Client: A tryptophan, the largest of the side chains, sits in a strand near the start of my target, a peptidase A2 domain-containing protein from a Geodermatophilaceae bacterium. I want a nanobody against this protein.

The target sequence is: MADVWLDGLDTGPLACLVDTGALRTRFSRALAELAGIDVDTSVSHVVVVGGIEVSAAPALVSLRMQGADETLGWEATVWFCDPWPFPFQLLGLEGFLQHFRVTLSAYHEWLECHPET

The starting nanobody is: QVQLQESGGGLVQAGGSLRLSCAASGTISRFFTLGWYRQAPGKEREFVATIFGRRFTDYADSVKGRFTISRDNAKNTVYLQMNSLKPEDTAVYYCAVLVTKGVVRVTEMDYWGQGTQVTVSS

Folding the sequences together gives this model.
């Protein structure tokens, strides 16, 4: 799980699962409402997340992660979904993996994310 | 190339307020980070404030609670509201922007303005 801050949300970081099988970064729609983020409902569509159908709509947002001795920021298109079936958010190819080189150890229960140059 | 022009500096009594403005030659909504730095005579340039996105703001400890950075994308301008000014705030204030896309360190800057003098008298 990675801690990611969403611009406009002052309740602390989001717990995010890095999902190498997901094409898109997806968050709960409720987070967009809390953060004051307007999603583009004109391109809404239905997808299956966690075995249920959800309505997804995109927004361009600013995200942060805290590194060991620096704060990293980037802009991402995130798809905000309703309903949302998880207590965590999903980091996919679009919006995350395109920007980072990710190393993980499931045995030691850690991951490292390094910006792509 | 991005050109930055600061304005709003001047002489003010301690306890007073100033608002600095920085006009950019491009659309500031395309910039990742905008910021203000300052340099007093004989000292290194120091960080004052940055804004990333809409509400990701960072401040130097010495100015927290007194200074506020903001951006107005419609006016293509970044501001620094400086309240409760102290003589130690006397410096040349520089506007700076980061335009490099991708993942960035939030304190890195690409382009700098010419600076505007702020003098706080006791």
């Amino acid at each position: 799980m990675a801690d990611v801050w969403l611009d406009g949300l002052d309740t602390g970081p989001l717990a995010c699962l890095v999902d190498t099988g997901a094409l898109r970064t997806r968050f709960s729609r409720a987070l967009a409402e809390l953060a004051g983020i307007d999603v583009d409902t004109s391109v809404s569509h239905v997808v299956v997340v966690g075995g249920i159908e959800v309505s997804a709509a995109p927004a361009l947002v600013s995200l942060r992660m805290q590194g060991a001795d620096e704060t990293l920021g980037w802009e991402a298109t995130v798809w905000f979904c309703d309903p949302w079936p998880f207590p965590f958010q999903l980091l996919g190819l679009e919006g995350f993996l395109q920007h980072f080189r990710v190393t993980l150890s499931a045995y030691h229960e850690w991951l490292e994310c390094h910006p792509e140059t | 190339q991005v050109q930055l022009q600061e304005s709003g500096g001047g002489l003010v009594q301690a306890g007073g307020s100033l608002r600095l403005s920085c006009a950019a030659s491009g659309t500031i909504s395309r910039f990742f980070t905008l910021g203000w730095y300052r340099q007093a005579p004989g000292k290194e340039r120091e960080f004052v404030a940055t804004i990333f996105g809409r509400r990701f703001t960072d401040y130097a400890d010495s100015v927290k609670g007194r200074f506020t950075i903001s951006r107005d994308n419609a006016k293509n301008t970044v501001y620094l509201q400086m309240n409760s000014l102290k003589p130690e705030d006397t410096a040349v204030y520089y506007c700076a922007v980061l335009v490099t896309k991708g993942v960035v360190r939030v304190t890195e800057m690409d382009y700098w303005g010419q600076g505007t003098q702020v003098t706080v008298s006791s």

Consultant: All structures and binding effects here come from prediction, not from bench measurements. Numbering is sequential along each chain, without an antibody scheme. Each step makes replacements in the nanobody and is compared with the parent sequence, the best design so far.

Client: What does F52P+R105N do, in CDR2 and CDR3?

Consultant: Predicted affinity falls. An aromatic ring and a positive charge are removed, but neither the starting nanobody nor this variant is placed reliably on the target, so contacts cannot explain the result.

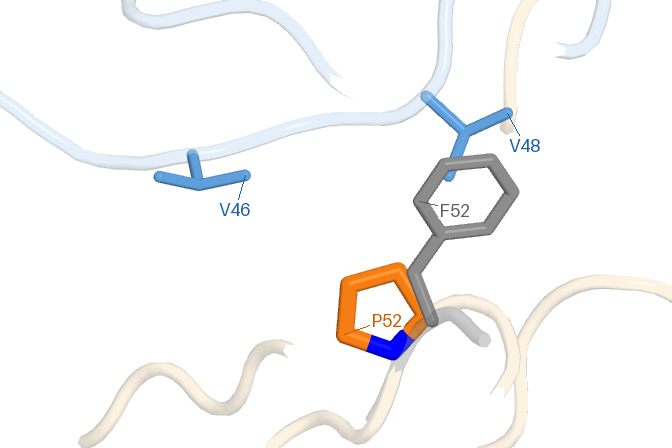
F52P near target V46 and V48, with the old binder laid onto the new pose, the old side chain gray, the new one orange and target residues blue. Throughout, dashed lines are the polar contacts of just the one model drawn; the text counts only contacts that most of the models share.

Client: And F52Y+R54A+G102L+V106F, across the same loops?

Consultant: Predicted affinity falls here too. The set adds bulk to CDR3 and takes a charge from CDR2, yet the binding position stays uncertain and no single replacement can be blamed.

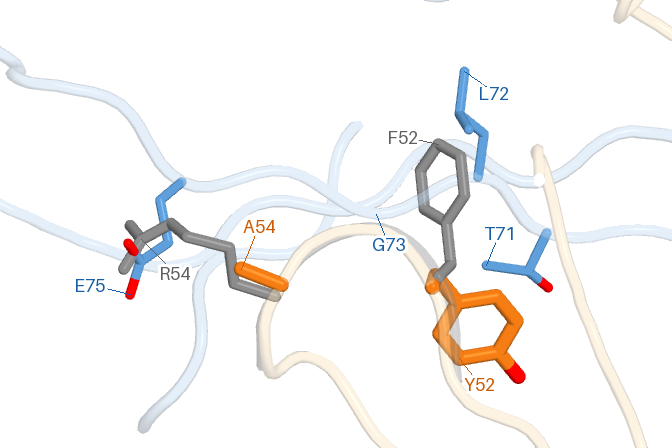
F52Y and R54A near target T71, L72, G73 and E75, with the old binder laid onto the new pose.

Client: What about R55V alone?

Consultant: It lowers predicted affinity. A long, positive CDR2 side chain becomes short and nonpolar. The charge may matter against this acidic target, though there is no dependable pose to confirm that.

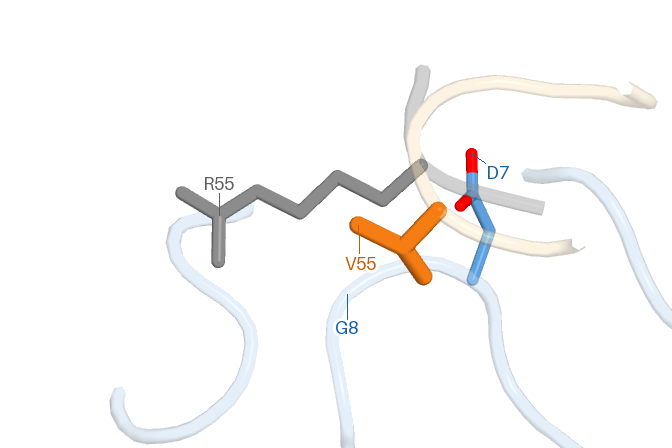
R55V beside target D7 and G8.

Client: How does R105M fare?

Consultant: Predicted affinity drops. Methionine keeps much of arginine's reach in CDR3 without its charge or hydrogen-bond donors, but the complex remains too uncertain to identify a lost partner.

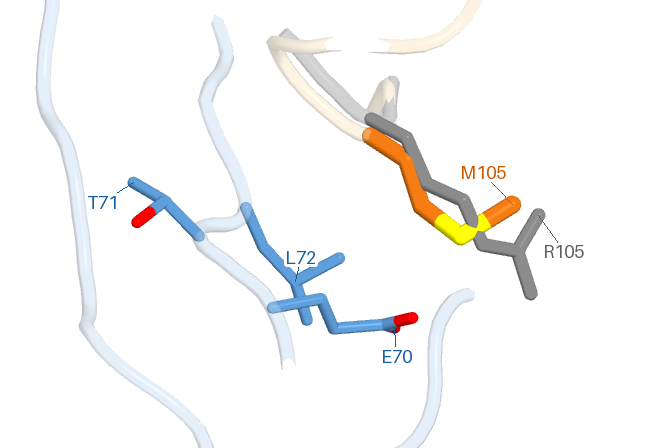
R105M beside target E70, T71 and L72.

Client: Suppose we take F52L+R54Y+D58Q+V103I.

Consultant: The result is a fall in predicted affinity. CDR2 gives up charges of both signs and CDR3 gains a little bulk. With no settled placement, the cause is unclear.

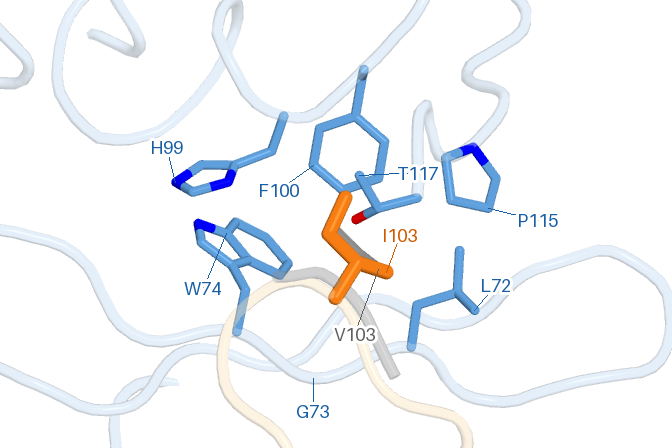
V103I near target L72, W74, H99, F100 and P115.

Client: What happens with F56L+R105N?

Consultant: Predicted affinity falls, so the starting nanobody remains the parent sequence. Both side chains shrink, one in CDR2 and one in CDR3, and again there are no trustworthy contacts to compare.

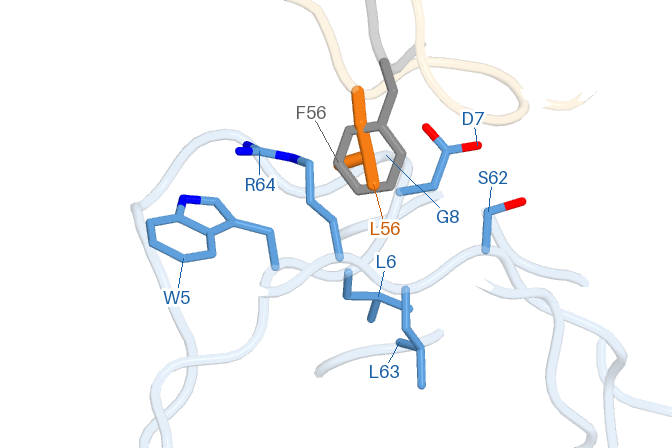
F56L near target W5, D7, S62, L63 and R64.

Client: And L98S+T107N, both in CDR3?

Consultant: Predicted affinity rises, and this becomes the parent sequence. The nanobody now has a credible pose, although neither new residue touches the target consistently in it. The benefit may come through the loop's shape, and I cannot divide it between the two.

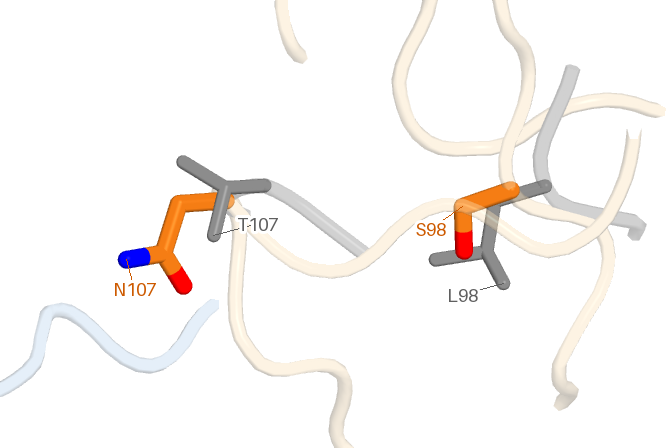
L98S and T107N, with no target residue close enough to draw.

Client: What does T100P do on that background?

Consultant: It brings predicted affinity down. Binder T100 has no stable contact to lose, yet with proline the pose becomes unreliable. Proline restricts the backbone, which may not suit CDR3 in this particular background.

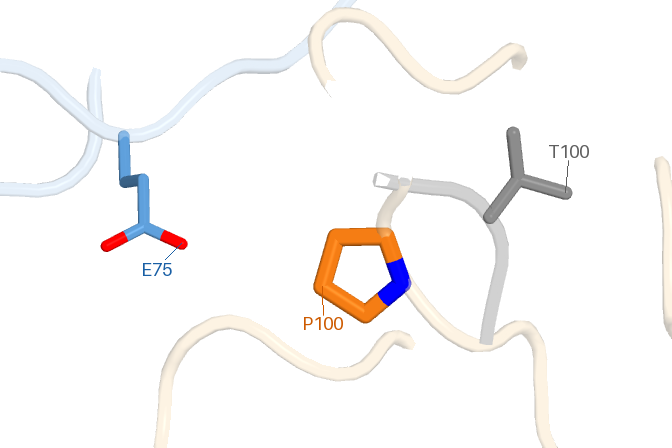
T100P near target E75.

Client: How about T33A+L34M+F56L+T100P?

Consultant: Predicted affinity rises sharply, and all four are carried forward. Binder A33 and M34 in CDR1, like their predecessors, make no lasting contact, and P100 only grazes target E75. Binder L56 rests against target W5, D7, S62, L63 and R64, as phenylalanine did, and keeps the backbone hydrogen bond to D7, giving up only L6.

Nearby, binder F32 gains contact with target S62, G73 and W74, while binder F52 leaves S62 and W74, and binder V103 leaves W74. That repacking may help, but this step cannot apportion the credit. Both F56L and T100P appeared in earlier losing variants, so context seems to matter.

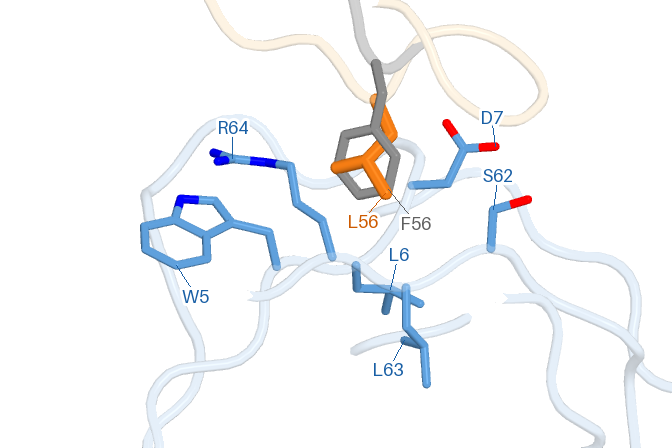
F56L among target W5, L6, D7, S62, L63 and R64.

Client: What comes of L56F+V99L+V106L+N107T?

Consultant: A large fall in predicted affinity. In the parent sequence, binder N107 now hydrogen-bonds to target E70, and threonine loses that hold. Binder L106 keeps the backbone pairing with target T71 but no longer leans on E70. Binder F56 lacks the backbone bond to target D7, while position 99 stays out of contact. Loosening both loops at once is a plausible cause.

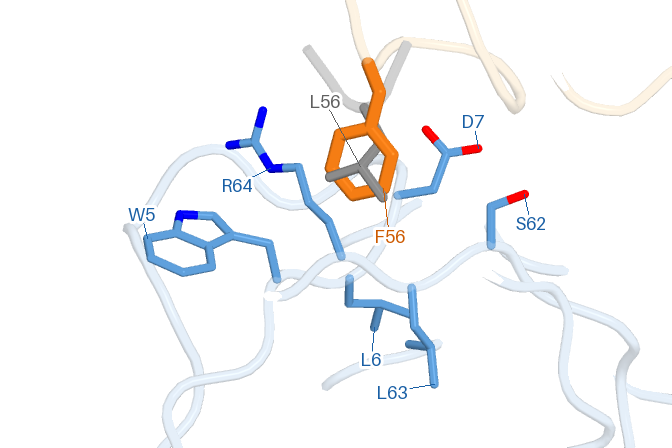
L56F near target W5, L6, D7, S62, L63 and R64.

Client: And L56F by itself?

Consultant: Predicted affinity falls, though less steeply. The ring regains target L6 and keeps the backbone bond to D7, but binder F32 loses target S62, G73 and W74 as binder F52 and V103 move back in. This isolates leucine as the preferred residue in this background, probably because its smaller size lets neighboring side chains settle better.

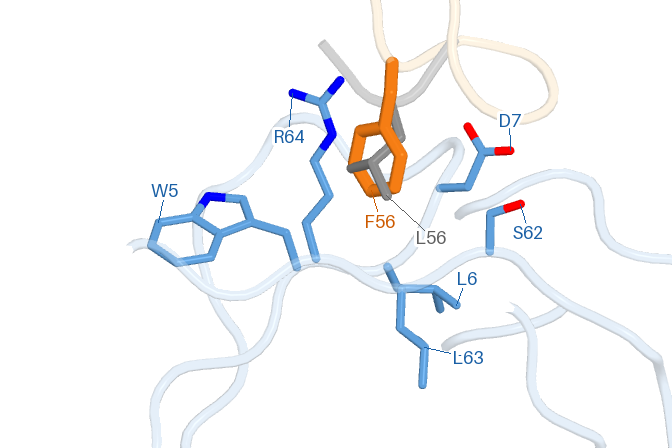
L56F alone, beside target W5, L6, D7, S62, L63 and R64.

Client: What about F32D+F52L+R105Y+N107A?

Consultant: Predicted affinity falls steeply, and the pose is no longer dependable. In the parent sequence, binder F32 covers target S62, G73, W74 and E75, and binder F52 lies against target R64, T71 and G73. Binder R105 forms a salt bridge with target E70, which N107 also holds. The set removes both rings and both polar side chains, and puts a negative charge near target E75. Any of these could contribute.

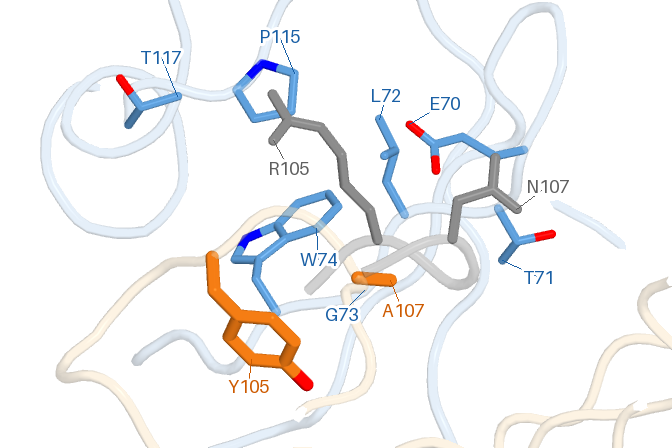
R105Y and N107A near target E70, T71 and L72, with the variant laid onto the earlier design's pose.

Client: How does R54F+T57Q turn out?

Consultant: It cuts predicted affinity heavily, leaving no reliable placement. Binder R54 makes a salt bridge with target D7 and hydrogen-bonds to the backbone of target D7, A35 and G36. A phenyl ring can do neither. Binder T57 merely brushes target R64, so the arginine is the likelier loss, although the pair is not separated.

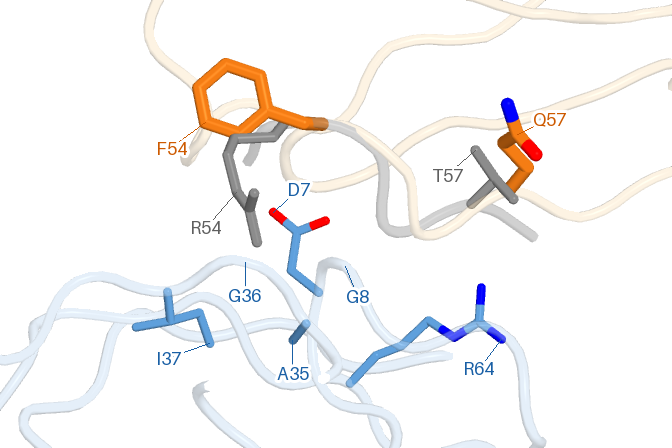
R54F and T57Q near target D7, G8, A35, G36 and R64.

Client: And R30K+T57Q+V103S+V104Y?

Consultant: Again predicted affinity falls a long way, and the pose becomes uncertain. Binder V103 normally nestles among target L72, H99, F100 and P115, a largely nonpolar patch that serine would fill poorly. Binder V104 pairs backbone to backbone with target G73, which tyrosine's bulk might disturb. Binder R30's salt bridge to target E75 and the light contact at binder 57 are also at stake, so the blame stays open.

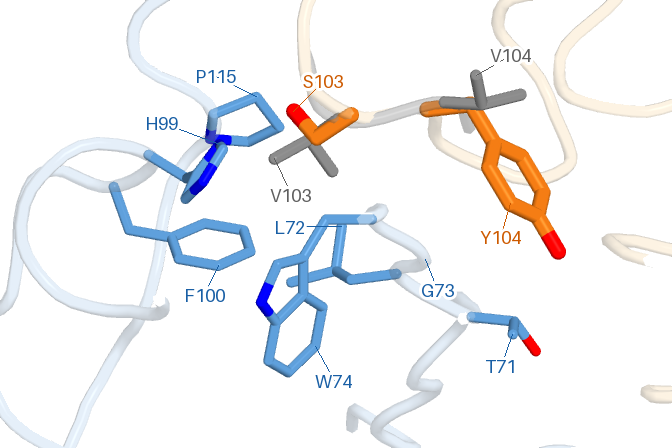
V103S and V104Y near target L72, G73, H99, F100 and P115.

Client: What does F32V+F52H give?

Consultant: A steep drop in predicted affinity, with no convincing pose. The two phenylalanines cover the target strands around S62, R64 and G73. Valine is smaller and histidine more polar, so I infer that this surface favors broad nonpolar cover from at least one of them.

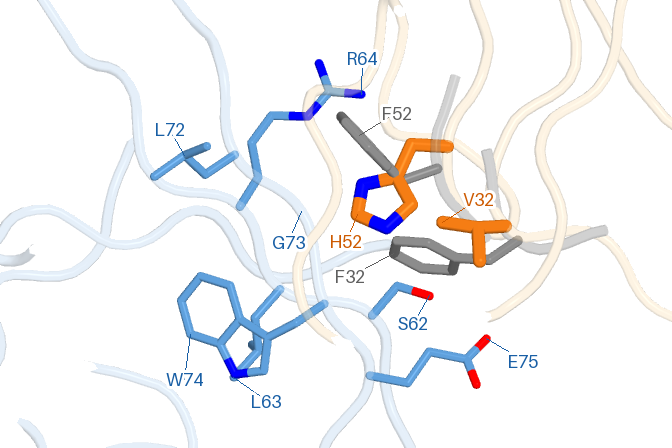
F32V and F52H near target S62, R64, G73, W74 and E75.

Client: How about G102S+R105N?

Consultant: Predicted affinity is essentially unchanged, and the parent sequence stays. Binder S102 hydrogen-bonds to target H99, which glycine only skims. Binder N105 trades the salt bridge with target E70 for a hydrogen bond and keeps L72 but loses P115, while binder V106 slips off E70. The gains and losses may cancel.

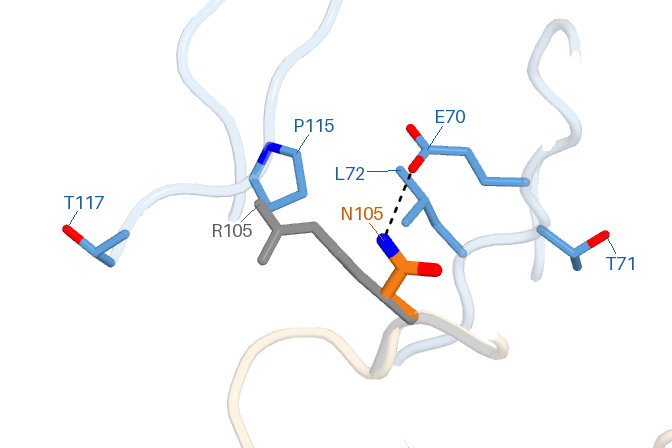
R105N near target E70, T71, L72 and P115.

Client: What happens with V99G?

Consultant: Predicted affinity rises, making this the new parent sequence. Neither valine nor glycine at this CDR3 position contacts the target steadily. Elsewhere, binder V106 gains a backbone hydrogen bond to target E70, and binder R54 loses its bond to target G36. Glycine's flexibility may let the loop seat itself better.

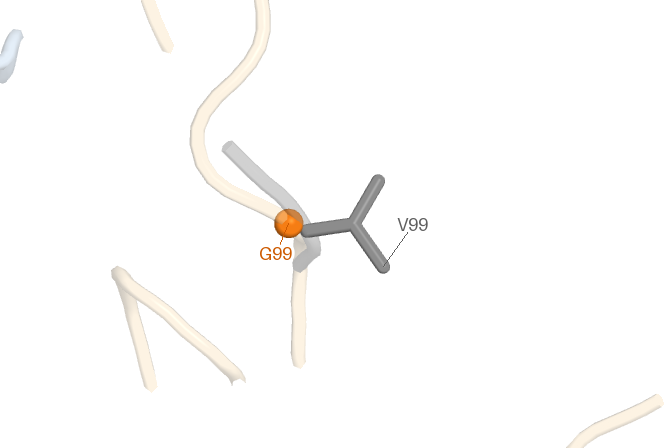
V99G, with no target residue near enough to show.

Client: And R30K+L56D?

Consultant: Predicted affinity falls markedly. Binder K30 loses the salt bridge to target E75. Binder D56 gains one with target R64 and keeps the backbone bond to D7, but abandons W5, S62 and L63. New hydrogen bonds appear to target G36, Q66 and D69, while binder R55 loses its salt bridge to target D10 and binder V106 lets go of E70. The added polar contacts seem a poor exchange for leucine's packing, especially with a negative charge beside target D7.

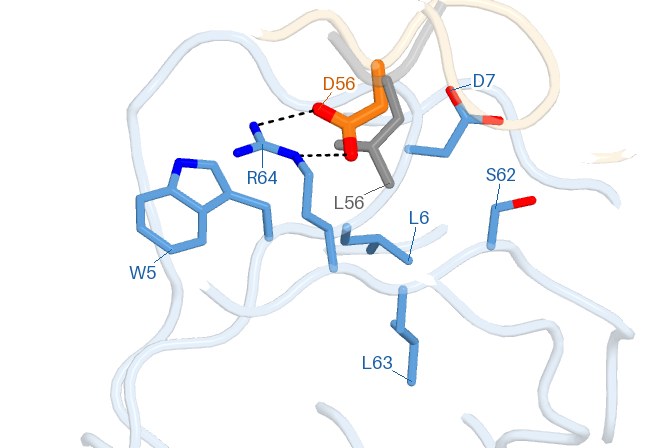
L56D among target W5, D7, S62, L63 and R64.

Client: What does R30K do alone?

Consultant: Predicted affinity holds about level, so it is not adopted. The salt bridge to target E75 disappears at little apparent cost. That points to L56D as the main source of the previous fall.

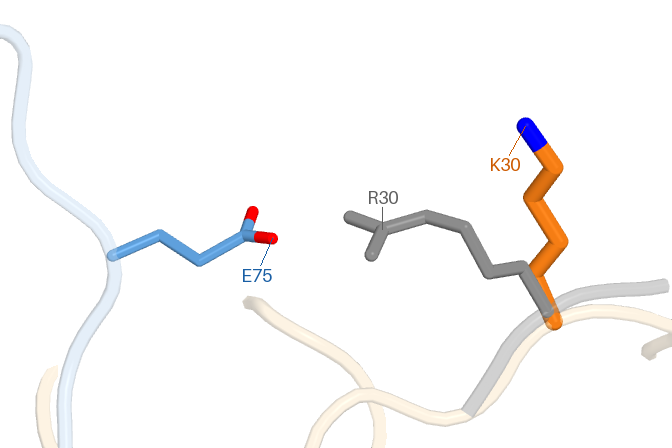
R30K near target E75.

Client: Which design comes out best?

Consultant: The one carrying T33A+L34M+F56L+L98S+V99G+T100P+T107N. Its predicted affinity is far above the start, and its interface is modelled with confidence.

Its sequence is: QVQLQESGGGLVQAGGSLRLSCAASGTISRFFAMGWYRQAPGKEREFVATIFGRRLTDYADSVKGRFTISRDNAKNTVYLQMNSLKPEDTAVYYCAVSGPKGVVRVNEMDYWGQGTQVTVSS

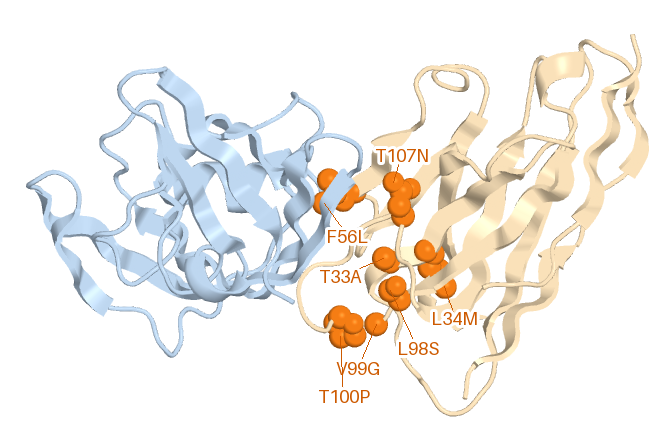
The final complex, with the target pale blue, the binder pale orange and side chains that differ from the start as orange spheres.

Client: So what does this target want from a binder?

Consultant: The predictions favor nonpolar cover across its strands, bordered by polar partners for its acidic loops. Binder 56 suits leucine against target W5, S62, L63 and R64, with phenylalanine less favored and aspartate apparently much less. Phenylalanines at binder 32 and 52 cover the surface around target G73, and V103 fills the patch at target L72 and F100, though these are only changed in groups.

At the edges, binder R54 and R55 meet target D7 and D10, and binder D58 pairs with target R64. The backbones of binder V104 and V106 bond to target G73 and T71, while binder R105 and N107 hold target E70. Glycine is favored at binder 99, probably for loop shape, and the salt bridge from binder R30 looks dispensable.

The predictions argue against putting charge into the nonpolar contacts, shrinking both phenylalanines, or stripping the polar partners from target D7 and E70.